Designing a minibinder against cytochrome c oxidase subunit 6b-3

A tyrosine sits on a helix of cytochrome c oxidase subunit 6b-3, with charged side chains on one side and a small hydrophobic patch on the other. This flowering-plant protein is our target, and the binder is an 84-residue helical miniprotein.

The target, which may be one domain of the protein: MEDEIELKTAPADFRFPTTNQTRHCFTRYIEFHRCTTAKGEDANECERFAKYYRALCPGEWVDKWNEQRETGTFPGPL

The starting binder: PSPEELALEELEELLDEMGEFPKEFEDLLIDMISYLRDRGFPIVIRVAALRRAIEIIRREGIESAAEVERVVREIIREAEAANQ

Predicted structure:
Amino acid sequence: MEDEIELKTAPADFRFPTTNQTRHCFTRYIEFHRCTTAKGEDANECERFAKYYRALCPGEWVDKWNEQRETGTFPGPL
Amino acid sequence: PSPEELALEELEELLDEMGEFPKEFEDLLIDMISYLRDRGFPIVIRVAALRRAIEIIRREGIESAAEVERVVREIIREAEAANQ
Repeated sequence: MEDEIELKTAPADFRFPTTNQTRHCFTRYIEFHRCTTAKGEDANECERFAKYYRALCPGEWVDKWNEQRETGTFPGPL
Repeated sequence: PSPEELALEELEELLDEMGEFPKEFEDLLIDMISYLRDRGFPIVIRVAALRRAIEIIRREGIESAAEVERVVREIIREAEAANQ
């Protein structure tokens, strides 16, 4: 895997973000979950990261990443 | 910087600005952006829609989620009509 933010998804479909949007999406998703792990699920300071990734990330990606986190197979540095 | 990069920078600024709003408003605005993404609109257009929604909420002094939903639906309708 070259760059994890580059990812395998090449956008041939406008519904899926470009490489820059993918990088921002994935980074903010990781930042959110690291934040809640460190500060608690209810911490208000983590919510801005959630807004970012919800604004950028396709819902299918978030659903898949949530499943991967539950099964311990998530590919990012959590 | 490219138009995409400028839009991503503006998106972060707008998301910070809407932190002043009730959570219900924020959720509706995020849903709008996500809907437009699923409909294939580029990031520049989606960010412009968010900017406009925030401007309307502030200008009209909107205080209810029902009115925010009305604004969101109108912006979506206008974006889809312009895309025909």

That tyrosine is the target's Y52, and the patch is its A55 and L56. The binder lays helices 1 and 2 across them, while helix 3 reaches the target's Q21. Each step makes substitutions in the current lead, the best binder so far. All structures and outcomes here are computed, and none is confirmed by experiment.

1. Is predicted binding tighter or looser after D16W, I33F and I43N? Looser. In the starting binder, D16 on helix 1 forms a salt bridge with the target's R48 and a hydrogen bond with its Y52. I33 on helix 2 rests on the target's A55, and I43 on helix 3 against its Q21. The variant has no reliable placement, so its contacts are unknown. Lost charge and added bulk are both plausible causes.

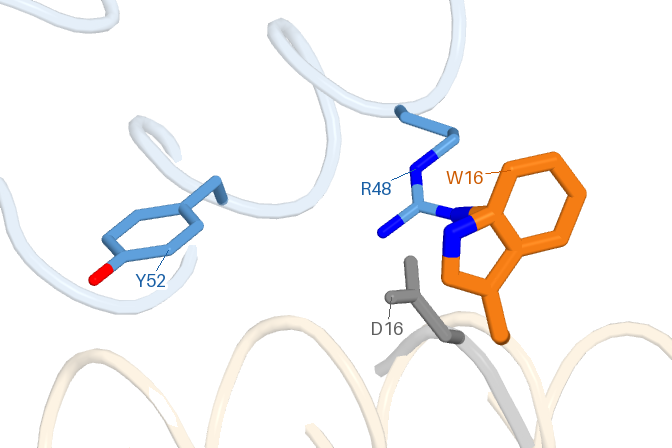
D16W beside the target's R48 and Y52, with the old side chain in gray, the new one in orange and target residues in blue. Each close-up shows one of several predicted models, with close polar atoms joined by dashes; the text counts only contacts that most of the models share.

2. Could D16W with R46N improve predicted affinity? No, it drops, again without a trustworthy pose. Tryptophan cannot reproduce the binder aspartate's salt bridge, and asparagine has less reach than R46, which hydrogen-bonds from helix 3 to the target's Q21. D16W is common to both setbacks, making it a suspect, but it never appears alone.

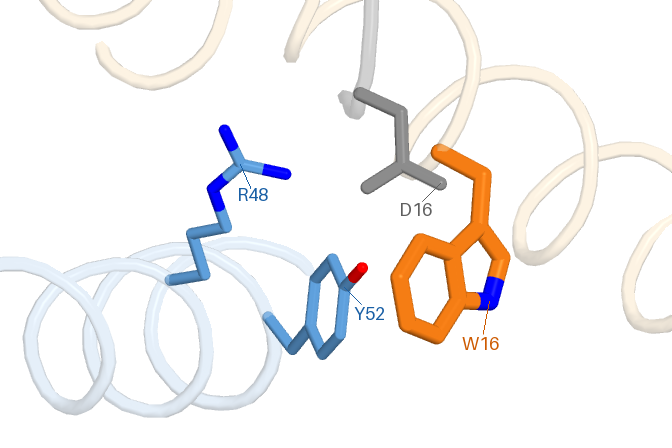
D16W with the target's R48 and Y52.

3. Does R73E give better predicted affinity than the current lead has? Yes, and it is carried forward. Position 73 lies on binder helix 4 and makes no lasting target contact with either charge. The only contact change is that the binder's R37 stops resting on the target's P58, which does not explain the gain.

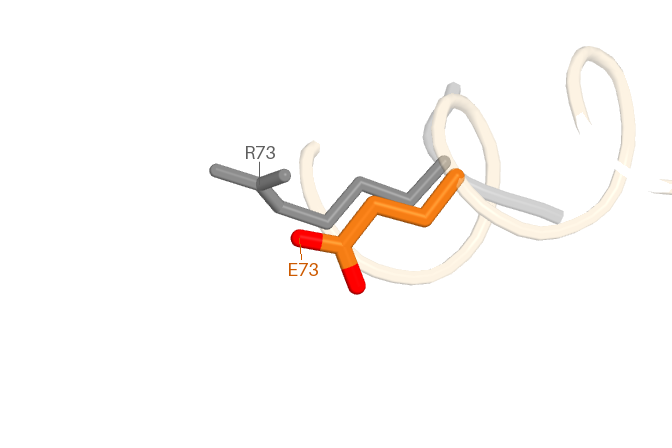
R73E, with no target residue near enough to draw.

4. Is the binder predicted to be worse after E4S, G40K and F41I? Yes, it is. E4, early in binder helix 1, hydrogen-bonds to the target's T18 and Q21, and serine may be too short to do so. The binder's loop residues G40 and F41 only graze the target around F14. With no dependable pose for the variant, the blame cannot be divided.

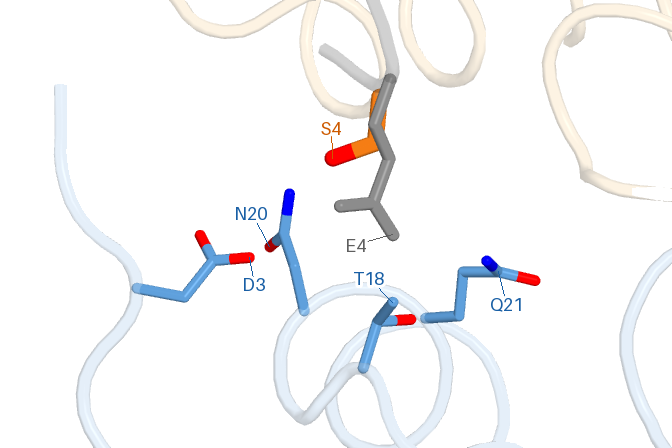
E4S with the target's D3, T18, N20 and Q21.

5. Do E24R, R37L and P42T tighten or loosen modelled binding? Neither, really, so the lead stays. On binder helix 2, R37 touches the target's R15 and hydrogen-bonds to the backbone of its C57, whereas leucine nestles against the target's F16, L56, C57 and P58. P42T gives up a loop contact with the target's F14, the binder's E4 loses its hydrogen bonds, and position 24 stays out of contact. New hydrophobic packing may offset the losses.

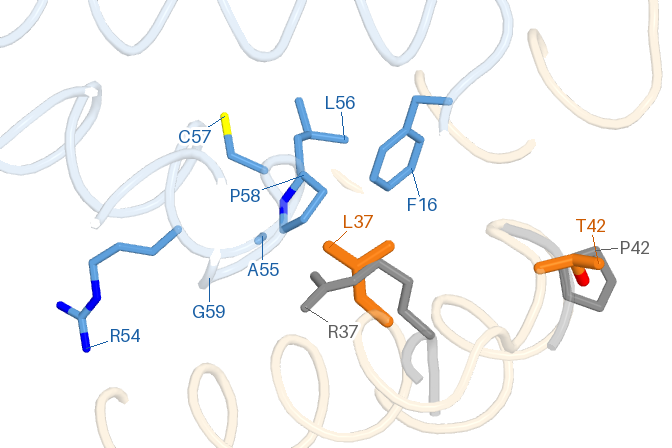
R37L and P42T with the target's F16 and its stretch from R54 to G59.

6. Might L8I, F41I and E55R improve predicted affinity? Yes, and all three join the lead. On binder helix 1, L8 lies against the target's Q21, H24 and L56, with a backbone hydrogen bond to its Y52. Isoleucine sits against the target's N20, Q21 and H24 instead, while the binder's D16 gains packing on the target's Y52. Neither I41 in the binder's loop nor R55 on its helix 3 holds a contact. A better fit at position 8 is a reasonable guess, though not an isolated effect.

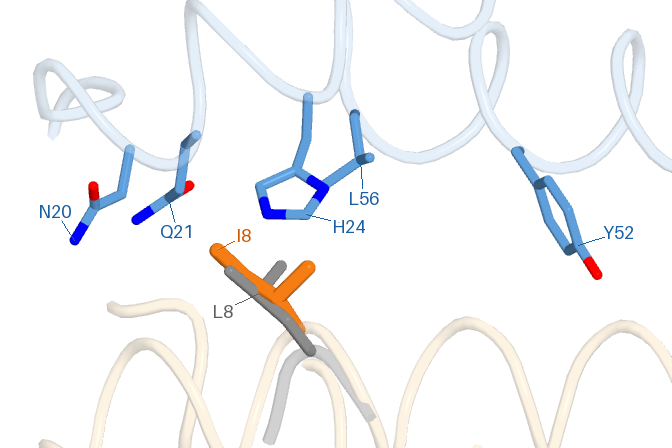
L8I among the target's N20, Q21, H24, Y52 and L56.

7. Do S34Q and I57V beat the current lead on predicted affinity? Yes, and both are kept. At position 34 on binder helix 2, glutamine makes the same hydrogen bond as serine, to the backbone of the target's R54. Position 57 on binder helix 3 stays clear of the target. Glutamine's longer reach may suit that backbone, but the contacts show no clear reason for the gain.

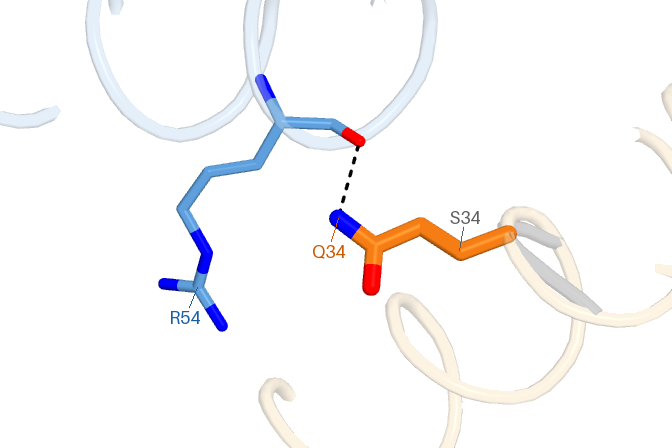
S34Q beside the target's R54, with the old binder laid onto the new pose.

8. Do L6I and D16A make for a worse binder in the model? Yes, far worse, with no convincing pose. Both are on binder helix 1, where L6 has no regular target contact but D16 hydrogen-bonds to and leans on the target's Y52. Alanine cannot make that bond. Since both large and small replacements accompany setbacks, the aspartate's own chemistry probably matters.

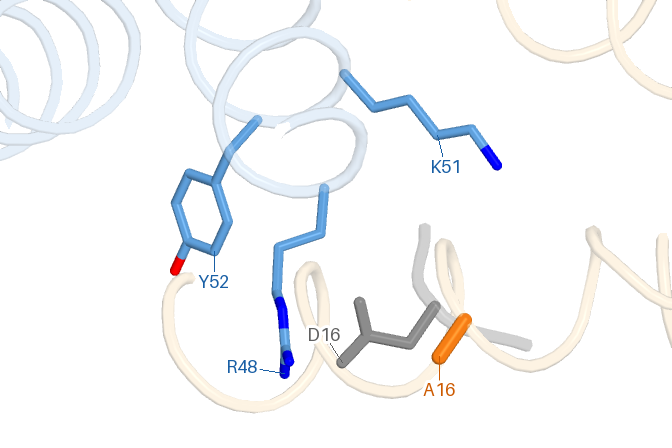
D16A with the target's R48, K51 and Y52.

9. Is predicted binding tighter or looser with E12L and E26N? About the same, and neither is kept. On binder helix 1, leucine preserves E12's packing against the target's Y52 but forfeits its salt bridge to the target's R28. On helix 2, asparagine trades E26's salt bridge with the target's K51 for a hydrogen bond and removes a negative charge near the target's E47. A loss and a gain may cancel, or both may be small.

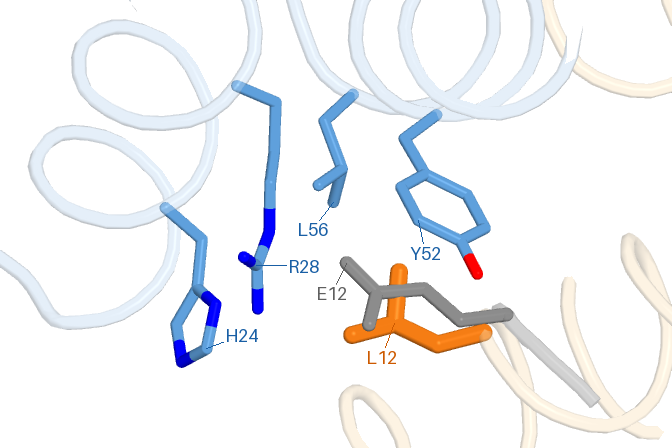
E12L with the target's H24, R28, Y52 and L56.

10. Can L6H, I8N and P42V improve predicted affinity? No, it falls sharply, and the binder finds no reliable placement. Of the three binder residues, only I8 has steady contacts in the lead, with the target's N20, Q21 and H24. Asparagine offers less hydrophobic surface and is a poor helix former, so I8N is the likeliest culprit.

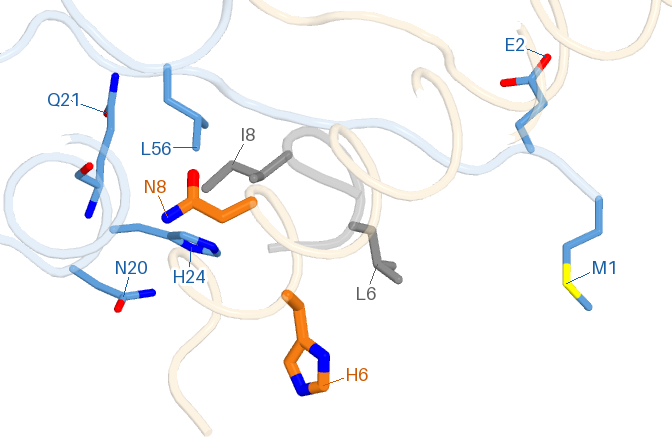
I8N and L6H with the target's M1, E2, N20, Q21, H24 and L56.

11. Do I8L and R46I give better predicted affinity than the current lead has? No, far poorer. The restored leucine touches the same target residues as isoleucine, but R46I removes helix 3's hydrogen bond to the target's Q21. The binder's I43 also leaves that glutamine, and its E4 loses hydrogen bonds to the target's T18 and Q21. This end of the interface seems to loosen, though either substitution could contribute.

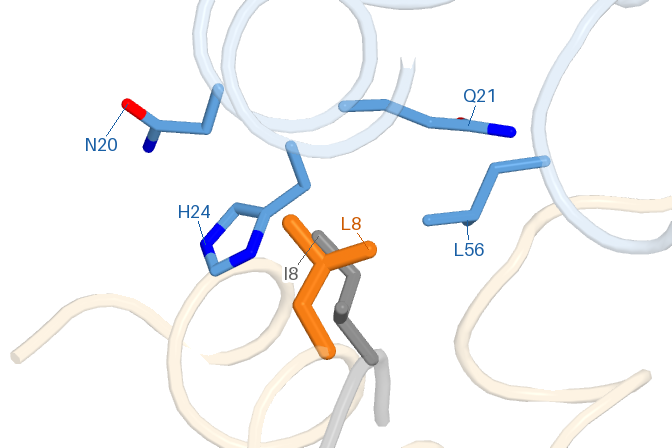
I8L with the target's N20, Q21, H24 and L56.

12. Is the binder expected to be worse with E13R, E26Q and D38E? No, it is better, and all three carry forward. Like asparagine before it, Q26 hydrogen-bonds to the target's K51 without placing a negative charge beside the target's E47. That plausibly suits a surface of mixed charge, although its companions may share the credit. The binder's E38 on helix 2 just brushes the target's G59, and its R13 on helix 1 makes no steady contact.

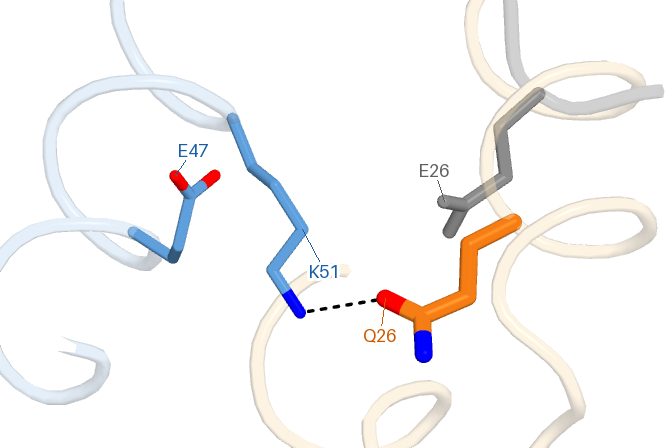
E26Q beside the target's E47 and K51.

13. Do Q34Y and I41E tighten or loosen predicted binding? They loosen it greatly, leaving no dependable pose. The binder's Q34 hydrogen-bonds to the backbone of the target's R54, where a rigid aromatic ring may not fit. I41 has no steady target contact, but a charge there could disturb the binder's own loop.

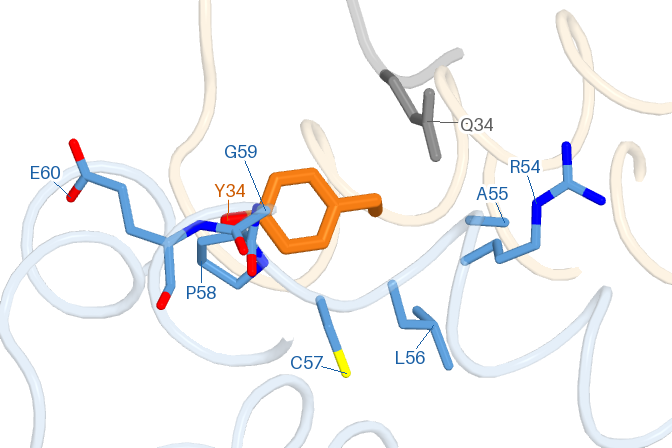
Q34Y by the target's R54 through E60, with the variant laid onto the earlier design's pose.

14. Would N83Q improve predicted affinity? No, it holds steady, and the lead is unchanged. This position at the end of binder helix 4 has no lasting target contact either way. Elsewhere, the binder's R37 and P42 gain contacts with the target's R15 and F14, while its R46 loses the hydrogen bond to the target's Q21. That bond alone therefore seems dispensable.

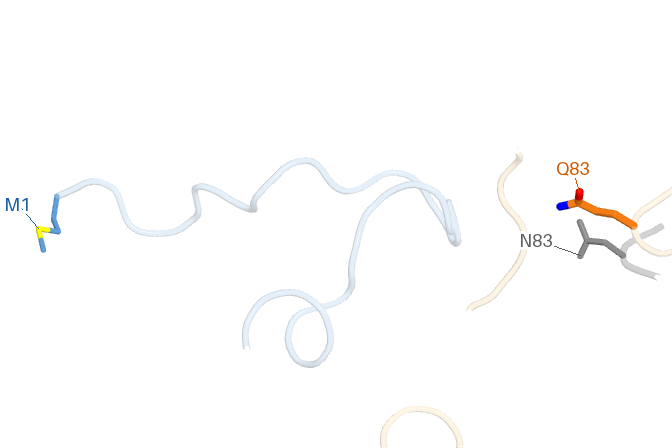
N83Q with the target's M1.

15. Does E12V give better predicted affinity than the current lead has? No, far poorer, and here the substitution acts alone. Valine still touches the target's Y52, but the salt bridge to its R28 goes, and the binder's I8 loses contact with the target's L56. Leucine also gave up that bridge in step 9, alongside E26N, without an overall penalty. Valine's short, beta-branched side chain may therefore add to the damage by fitting the helix or the tyrosine poorly.

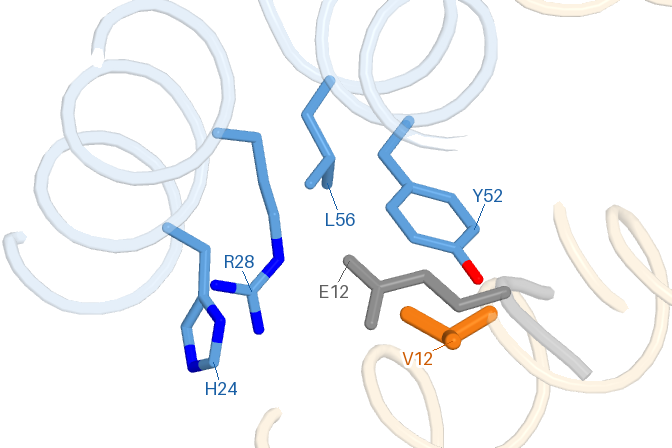
E12V with the target's H24, R28, Y52 and L56.

16. Do L6A and Y35R make for a worse binder in the model? No, a better one, and both are kept. Neither position, on binder helices 1 and 2 respectively, holds a target contact before or after. However, the binder's Q34 adds a hydrogen bond to the backbone of the target's A55, and its R37 engages the target's R15, while its E4 and R46 lose some contact with the target's Q21. The benefit looks indirect, perhaps from how the helices settle.

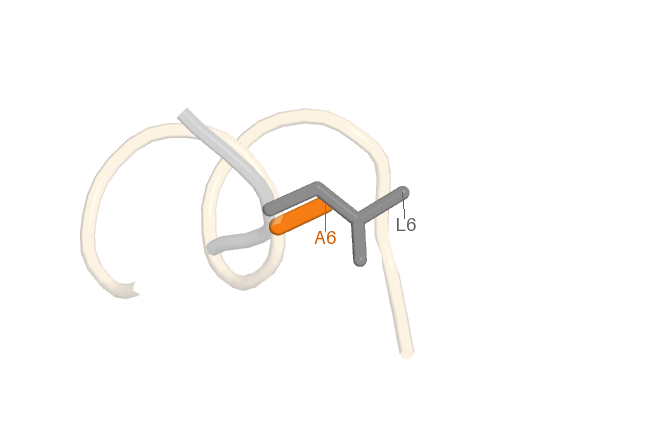
L6A, with no target residue close enough to show.

17. Is predicted binding tighter or looser after S2R and I8T? Looser, and the pose shifts. The binder's S2, just before helix 1, grazes the target's N20, and arginine loses that touch. Threonine at position 8 keeps the target's H24 and L56 but lets go of its N20 and Q21. The binder's E4 loses its hydrogen bonds, while its E5 and E12 find new contacts. A smaller, more polar residue at position 8 may seat the helix less well.

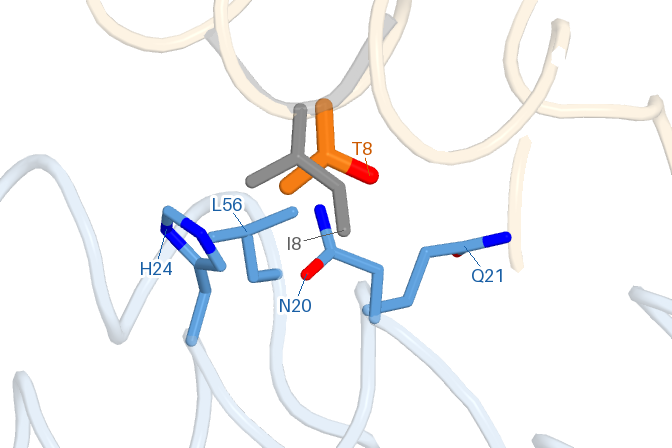
I8T with the target's N20, Q21, H24 and L56.

The best design overall comes from step 16 and carries L6A, L8I, E13R, E26Q, S34Q, Y35R, D38E, F41I, E55R, I57V and R73E. It is predicted to bind far better than the starting design, with a confidently modelled interface.

Its sequence: PSPEEAAIEELERLLDEMGEFPKEFQDLLIDMIQRLRERGIPIVIRVAALRRAIRIVRREGIESAAEVERVVEEIIREAEAANQ

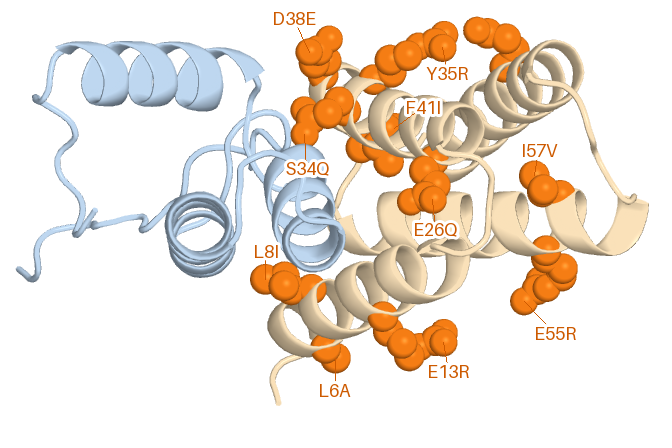
The whole final complex, with the target in pale blue, the binder in pale orange and side chains that differ from the start as orange spheres.

What does this target want from a binder? The predictions favor acidic residues at binder positions 12 and 16, which pair with the target's R28 and R48 and pack against its Y52. They favor isoleucine at position 8, against the target's N20, Q21, H24 and L56, with the binder's L11, L15 and I33 covering the target's A55 and L56 patch. The binder's E4 adds hydrogen bonds around the target's T18.

On binder helix 2, the favored designs have neutral Q26 facing the target's K51, and Q34 bonding to the target's backbone at R54, A55 and C57. In the final model, the binder's R37, P42 and R46 hold the target's loop at F14 and R15.

The clearest thing to avoid is valine at binder position 12. The predictions also lean against replacing the binder's D16 or R46, putting a polar residue at position 8, or placing tyrosine at 34, though each of those is seen only alongside other substitutions.